# An antibody Fv against a bacterial transporter

The target, a bacterial transporter or possibly one domain of it: MIVQQNNPLHGIKLEQILIQLEAKIGWQEMAIRIPINCFKSDPSVKSSLKFLRRTPWARAKVEALYLEVIL

The starting antibody Fv: VH: QVQLVQSGAEVKKPGASVKVSCKASGYTFTDDNMHWVRQAPGQGLEWMGYIFDDNGETKYAQNFQDRVTMTRDTSISTAYMELSRLRSDDTAVYYCARGGDDEDSEGFMAYWGQGTTVTVSS VL: DIVMSQSPSSLSASVGDRVTITCKSSQSLLLLLEGKSALAWYQQKPGKSPKLLIYWASSRASGVPDRFSGSGSGTDFTLTISSLQPEDFATYYCQQLYNGYTFGQGTKLEIK

Predicted complex (target, then binder):
């Protein structure tokens, strides 16, 4: 196993990422950047977690967005 | 225990459409994506797309985008994949697949249907 | 698009041998939140559906014998069978889940 050095997301949970993204740029901008239904239709942290936990490619996009706009 | 049972083999002519069903049973109430994967004779596995059974969101592989439609009927726990404008190189076994039961294996294709053979010939 | 390259494309080995199959991706598959790579391995026997062996590059799926192990991170991944058994005759596929769901071309394992 390769230990990940300099992981800027170490210790950060997906829920926290969604809360911070929503607070910074809002659901509308999140949906423009990452056009998935859980950001478009009745968005919430809960519904977004449901989809994102099961969808690695979408999580990868959310990670990238967080690095871009928060860190 | 999760079981995915697919509809039977199909023989089609070029230009026709085929609709394959995948009925889920015994699964634990974890919502997940239902994936469709095909395999031409003697070839590798090719991902076609998924439908997220909660909200119906679909994502298709680029080379199928114009010809594939994935739907589901949650009342009978059944997913469907329809491929239109069939060509002879669409001859393949078509599989449905979905994620595992625990948090760690969600999103990986842990459960597979038995496969549906579709033959496209003149 | 992420290209997945497996090697070798085929091999023959004897019962009891240690077998190694490699998979390389054109881009990193590392998900920072998980600290893990979005990489799976599947076994497929002739006429059968694929069977998930390994997820998150190194986690064994339920019911998979412990002679199967996965390793690697980022772009370079390995599936190892520590002591080959006759029932391990199959084709093995890696799959990335980082951007889309691309499979490698497969490695056919024949048992002498």
């Amino acid at each position: 196993m390769i230990v990940q050095q300099n992981n800027p997301l170490h210790g950060i949970k997906l829920e926290q990422i969604l809360i911070q993204l929503e607070a910074k740029i809002g659901w509308q901008e999140m949906a423009i950047r990452i056009p998935i239904n859980c950001f478009k239709s009745d968005p919430s942290v809960k519904s977004s977690l449901k989809f994102l936990r099961r969808t690695p490619w979408a999580r990868a996009k959310v990670e990238a967005l967080y690095l871009e706009v928060i860190l | 225990q999760v079981q995915l049972v697919q509809s039977g083999a199909e023989v089609k002519k070029p230009g026709a459409s085929v609709k394959v069903s995948c009925k889920a049973s015994g699964y634990t109430f974890t919502d997940d994506n239902m994936h469709w994967v095909r395999q031409a004779p003697g070839q590798g596995l090719e991902w076609m797309g998924y439908i997220f059974d909660d909200n119906g969101e679909t994502k298709y592989a680029q080379n199928f985008q114009d010809r594939v439609t994935m739907t589901r009927d949650t009342s009978i726990s059944t997913a469907y994949m329809e491929l239109s404008r069939l060509r002879s190189d669409d001859t393949a076994v078509y599989y449905c697949a979905r994620g595992g039961d625990d948090e760690d294996s969600e999103g990986f294709m842990a459960y597979w249907g038995q496969g549906t053979t579709v033959t496209v010939s003149s | 698009d992420i290209v997945m390259s497996q090697s070798p494309s085929s091999l023959s080995a004897s019962v009891g041998d240690r077998v190694t199959i490699t998979c390389k991706s054109s881009q990193s598959l590392l998900l920072l939140l998980e600290g893990k790579s979005a990489l799976a391995w599947y076994q497929q026997k002739p006429g059968k559906s694929p069977k998930l062996l390994i997820y998150w590059a190194s986690s064994r799926a339920s019911g998979v014998p412990d002679r199967f192990s996965g390793s690697g991170s980022g772009t370079d991944f390995t599936l190892t069978i520590s002591s080959l058994q006759p029932e391990d005759f199959a084709t093995y596929y890696c799959q990335q889940l980082y951007n889309g769901y691309t499979f490698g071309q497969g490695t056919k394992l024949e048992i002498k």

The site centred on target residues Lys50 to Glu63, where basic side chains mingled with Phe51, Pro56 and Trp57. The N-terminal region and the loop around Asn37 also contributed. Numbering is sequential along each chain, and residues without a heavy-chain or light-chain label are the target's.

All structures and changes in binding were predicted, and none was measured. Each round was compared with the parent, the best design up to that point.

## The Pro56 patch and its flanks

Round 1 put glutamine in place of light-chain Leu31, which touched Pro56, Arg59, Ala60 and Glu63, and lysine in place of light-chain Tyr101, which lay against Trp57. Computed binding went down sharply. No reliable complex emerged, so contacts could not explain why.

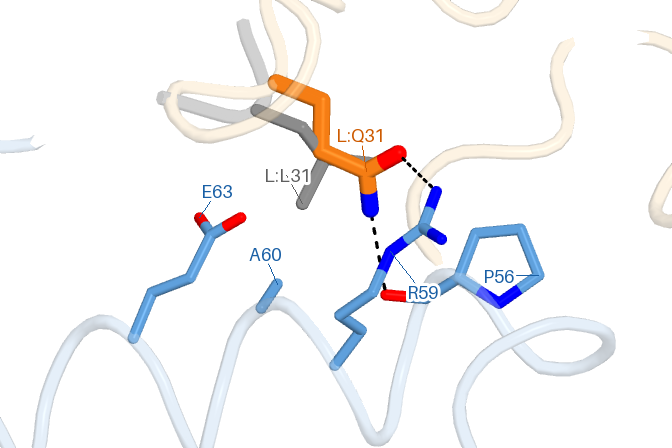
Glutamine (orange) in place of light-chain Leu31 (gray), with target Pro56, Arg59, Ala60 and Glu63 (blue). Throughout, dashed lines are the polar contacts of just the one model drawn; a bond that most other predictions lack is treated as absent in the text.

Round 2 tried tyrosine in place of both heavy-chain Asp31, salt-bridged to Lys50, and light-chain Ala38, which grazed Pro56. Computed binding went far down. The rings met Lys50 and Pro56, but the salt bridge disappeared, as did the backbone hydrogen bond between light-chain Leu97 and Trp57. Crowding near Pro56 was a possible cause.

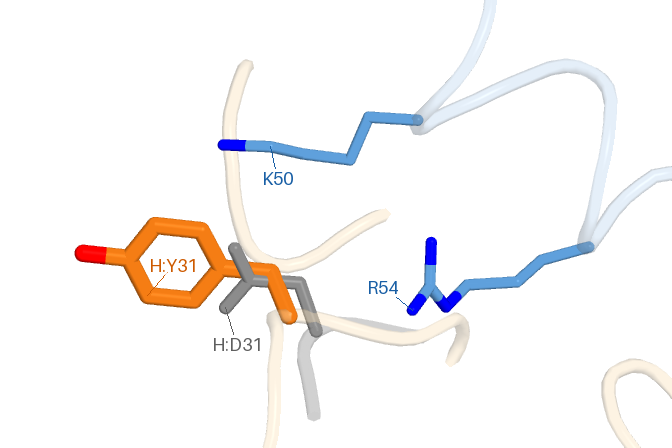
Tyrosine in place of heavy-chain Asp31, with Lys50 and Arg54.

In round 3, proline stood in place of heavy-chain Asp54, another salt-bridge partner of Lys50, and tyrosine in place of light-chain Leu33, which contacted Leu9, Leu14, Ile17 and Glu63. Computed binding held about level, and the parent stayed. Tyrosine reached Ile12 and Lys13, perhaps offsetting the lost salt bridge.

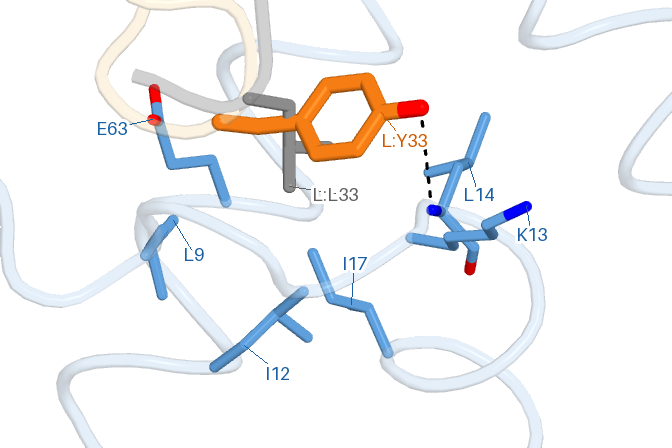
Tyrosine in place of light-chain Leu33, with Ile12, Lys13, Leu14 and Ile17.

Round 4 set isoleucine in place of heavy-chain Phe52, which covered Lys50 and Phe51, and tyrosine in place of light-chain Leu32, which lay along Asn7 to Leu9. Computed binding hardly moved, and neither was kept. Isoleucine lost Lys50 while tyrosine gained Leu67, possibly an even trade.

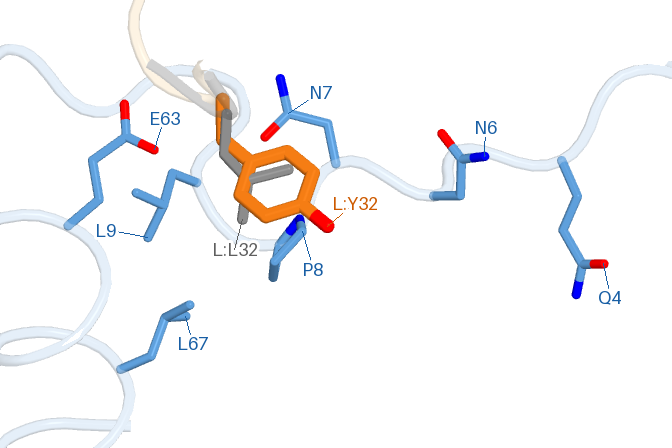
Tyrosine in place of light-chain Leu32, with Asn7, Pro8, Leu9 and Leu67.

## From Lys50 to Trp57

Round 5 brought tryptophan in place of heavy-chain Asp31 and leucine in place of heavy-chain Glu106, salt-bridge partners of Lys50 and Arg54 respectively. Computed binding went up, making this the parent. Tryptophan rested on Lys50 and preserved a backbone hydrogen bond to Arg54, while leucine met Arg53 and Arg54. Lysine and arginine have long hydrocarbon stems, so nonpolar packing may have compensated for the lost charge pairs.

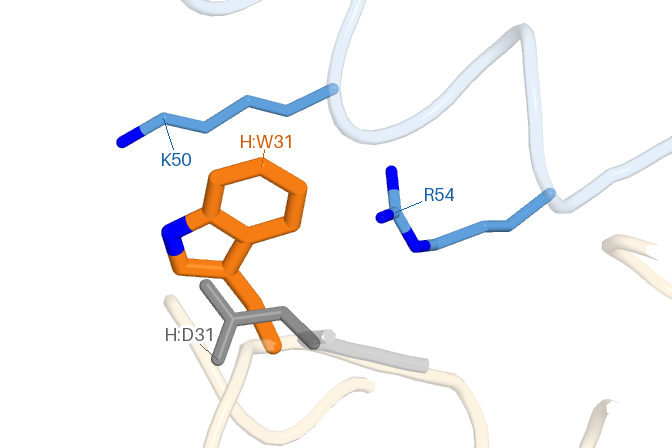
Tryptophan in place of heavy-chain Asp31, with Lys50 and Arg54.

Round 6 tested histidine in place of heavy-chain Phe52, over Lys50 and Phe51, and isoleucine in place of heavy-chain Leu106, against Arg53 and Arg54. Computed binding went down steeply. Histidine held only Phe51 and isoleucine only Arg54, suggesting poorer coverage of the basic side chains.

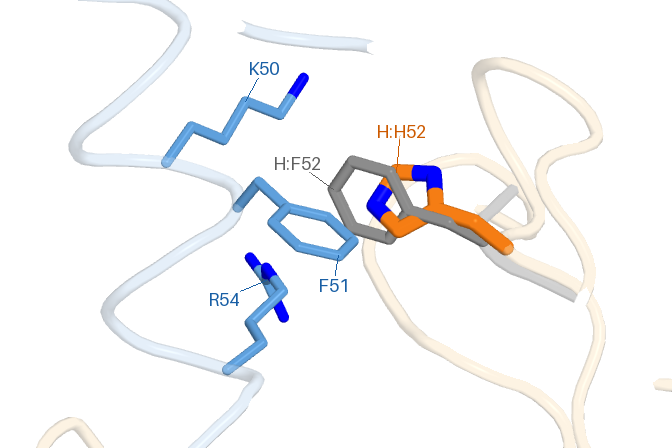
Histidine in place of heavy-chain Phe52, with Lys50, Phe51 and Arg54.

In round 7, aspartate went in place of light-chain Leu97, on Pro56, and phenylalanine in place of light-chain Tyr101, on Trp57. The pair sent computed binding far down. Both contacts survived, although heavy-chain Leu106 left Arg53. That explained little, but a charge beside nonpolar Pro56, or the missing hydroxyl, may have been costly.

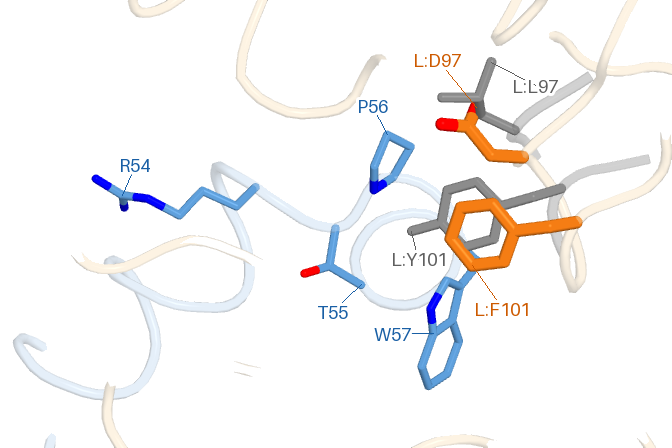
Aspartate and phenylalanine in place of light-chain Leu97 and Tyr101, with Pro56 and Trp57.

Round 8 used glutamine in place of heavy-chain Trp31, on Lys50, and glycine in place of heavy-chain Glu57, which touched Ile36, Asn37 and Phe51. Computed binding went down. Glutamine retained Lys50 but not the backbone bond to Arg54, and glycine gave up a hydrogen bond to Asn37 and nearly all packing. Either loss could have mattered.

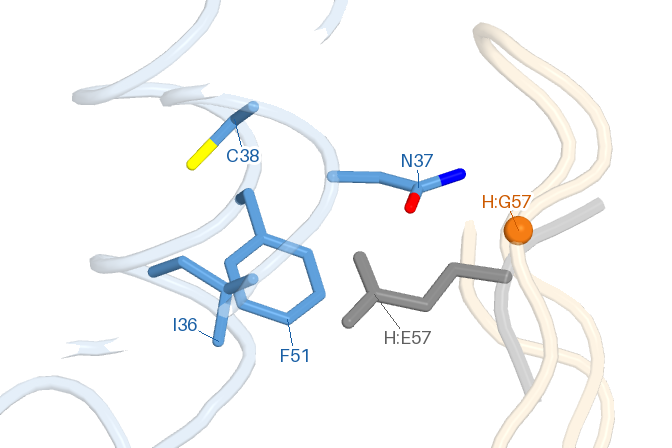
Glycine in place of heavy-chain Glu57, with Ile36, Asn37 and Phe51.

## Around Arg54 and the N-terminal region

Round 9 introduced leucine in place of heavy-chain Asn33, hydrogen-bonded to Thr55 and the Arg54 backbone, and valine in place of light-chain Leu33, among Leu9, Leu14, Ile17 and Glu63. Computed binding went up, and both were carried forward. Leucine leaned on Arg54, while valine exchanged Leu14 and Ile17 for Lys13. Heavy-chain Glu103 also gained a salt bridge to Arg53. Better engagement of the arginines may have helped, though that bridge had appeared in round 4 without a net gain.

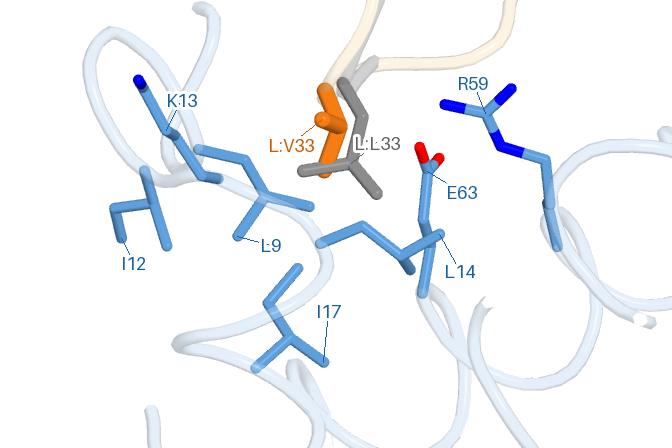
Valine in place of light-chain Leu33, with Leu9, Lys13 and Glu63.

Round 10 combined tyrosine in place of heavy-chain Asp32, which skimmed Arg54; alanine in place of heavy-chain Gly107, loosely beside Arg53, Arg54 and Pro56; and tyrosine in place of light-chain Trp56, then on Pro56. Computed binding went up, and all three entered the parent. Alanine nestled against Arg54 and Pro56, plausibly filling a small gap. The light-chain tyrosine hydrogen-bonded to Arg59, while the heavy-chain one remained peripheral. Their contributions could not be separated.

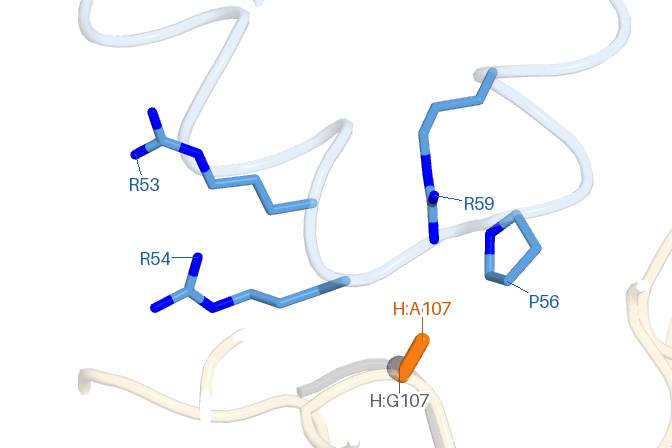
Alanine in place of heavy-chain Gly107, with Arg53, Arg54 and Pro56.

Round 11 put proline in place of light-chain Leu32, whose backbone bonded to Asn7 and Glu63, and serine in place of light-chain Tyr101, against Trp57. Computed binding went down by a wide margin. The antibody shifted, both bonds vanished, and serine found no lasting contact. Proline lacks an amide hydrogen and serine is short, so two anchors probably loosened together.

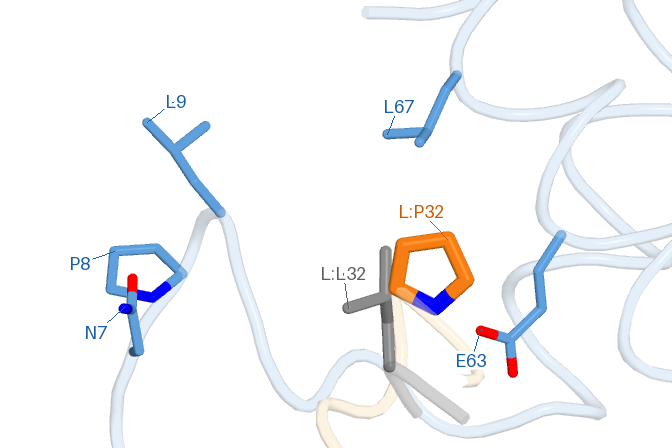
Proline in place of light-chain Leu32, with Asn7, Pro8, Leu9 and Glu63.

## From Thr55 to Ala60

Round 12 tried isoleucine in place of heavy-chain Tyr50, which touched Thr55 and hydrogen-bonded to Trp57, and phenylalanine in place of heavy-chain Ala107, against Arg54 and Pro56. Computed binding went down heavily. Without a trustworthy structure, a lost hydrogen bond and an oversized ring remained guesses.

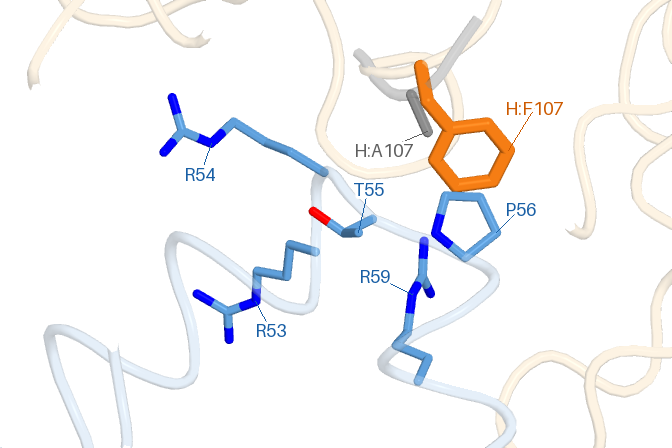
Phenylalanine in place of heavy-chain Ala107, with Arg54, Thr55 and Pro56.

Round 13 had aspartate in place of both heavy-chain Trp31, on Lys50 and Arg54, and heavy-chain Ala107, on Arg54 and Pro56, plus phenylalanine in place of light-chain Leu97, also on Pro56. Computed binding went down. The aspartates formed salt bridges to Lys50 and Arg59, but phenylalanine scarcely reached Pro56 and lost the backbone bond to Trp57. The new charge pairs apparently could not repay a poorer fit.

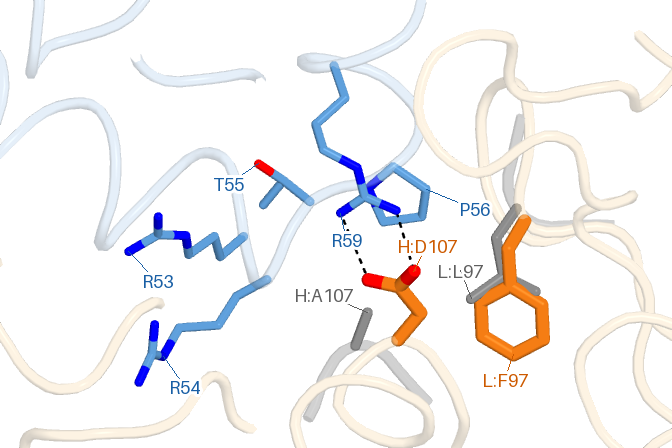
Aspartate in place of heavy-chain Ala107 and phenylalanine in place of light-chain Leu97, with Arg54, Pro56 and Arg59.

In round 14, arginine came in place of both heavy-chain Tyr50, at Thr55 and Trp57, and light-chain Tyr98, on Ala60. This drove computed binding far down. The heavy-chain arginine abandoned both partners for Phe51, while the other kept Ala60. Extra positive charge probably suited this basic surface badly.

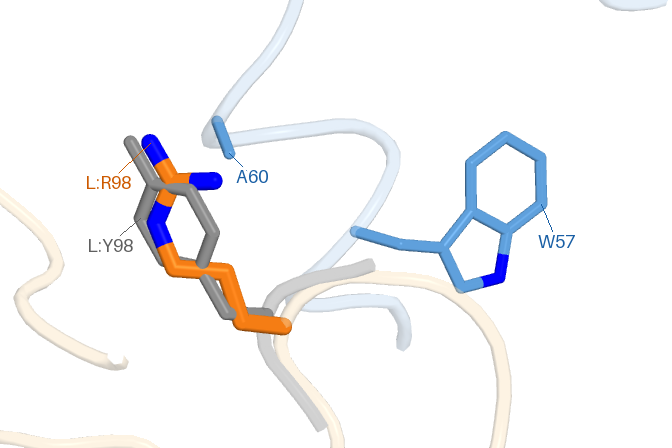
Arginine in place of light-chain Tyr98, with Trp57 and Ala60.

Round 15 set aspartate in place of heavy-chain Trp31, on Lys50 and Arg54; proline in place of heavy-chain Ala107, on Arg54 and Pro56; and aspartate in place of light-chain Asn99, which brushed Trp57. Computed binding was essentially unchanged, so the parent remained. Proline kept alanine's contacts, and the light-chain aspartate stayed marginal. The restored Lys50 salt bridge may have stood in for tryptophan's packing.

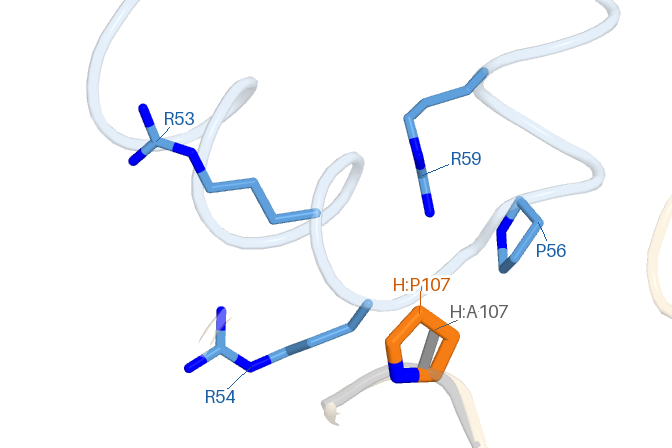
Proline in place of heavy-chain Ala107, with Arg54 and Pro56.

## The whole interface

The best design came from round 10 and included the substitutions of rounds 5 and 9. Its computed binding was far above that of the start.

Its sequence: VH: QVQLVQSGAEVKKPGASVKVSCKASGYTFTWYLMHWVRQAPGQGLEWMGYIFDDNGETKYAQNFQDRVTMTRDTSISTAYMELSRLRSDDTAVYYCARGGDDEDSLAFMAYWGQGTTVTVSS VL: DIVMSQSPSSLSASVGDRVTITCKSSQSLLLLVEGKSALAWYQQKPGKSPKLLIYYASSRASGVPDRFSGSGSGTDFTLTISSLQPEDFATYYCQQLYNGYTFGQGTKLEIK

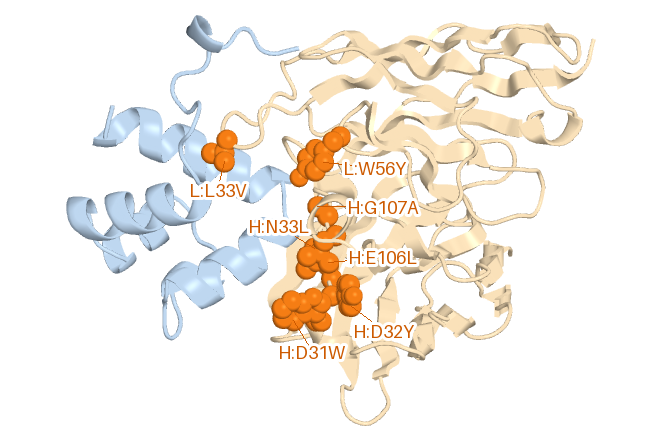
The final complex, with the target pale blue, the antibody pale orange and substituted side chains as orange spheres.

The predictions favored nonpolar packing around Arg54, from heavy-chain Trp31, Leu33 and Leu106, although aspartate seemed tolerable at the first of these. Heavy-chain position 107 suited a compact, uncharged residue such as alanine or proline. Aromatic heavy-chain Tyr50 and Phe52 and light-chain Tyr101 covered the stretch from Lys50 to Trp57. Acidic heavy-chain Asp54 and Glu103 and light-chain Glu34 paired with Lys50, Arg53 and Arg59, while heavy-chain Glu57 held Asn37. Light-chain positions 31 to 33 and 97 did best with aliphatic side chains and intact backbone bonds to Asn7, Glu63 and Trp57.

Because substitutions came in groups, individual blame stayed uncertain. Still, the predictions disfavored designs that added positive charge, put large rings or aspartate directly against Pro56, broke those backbone bonds, or replaced heavy-chain Tyr50 or light-chain Tyr101.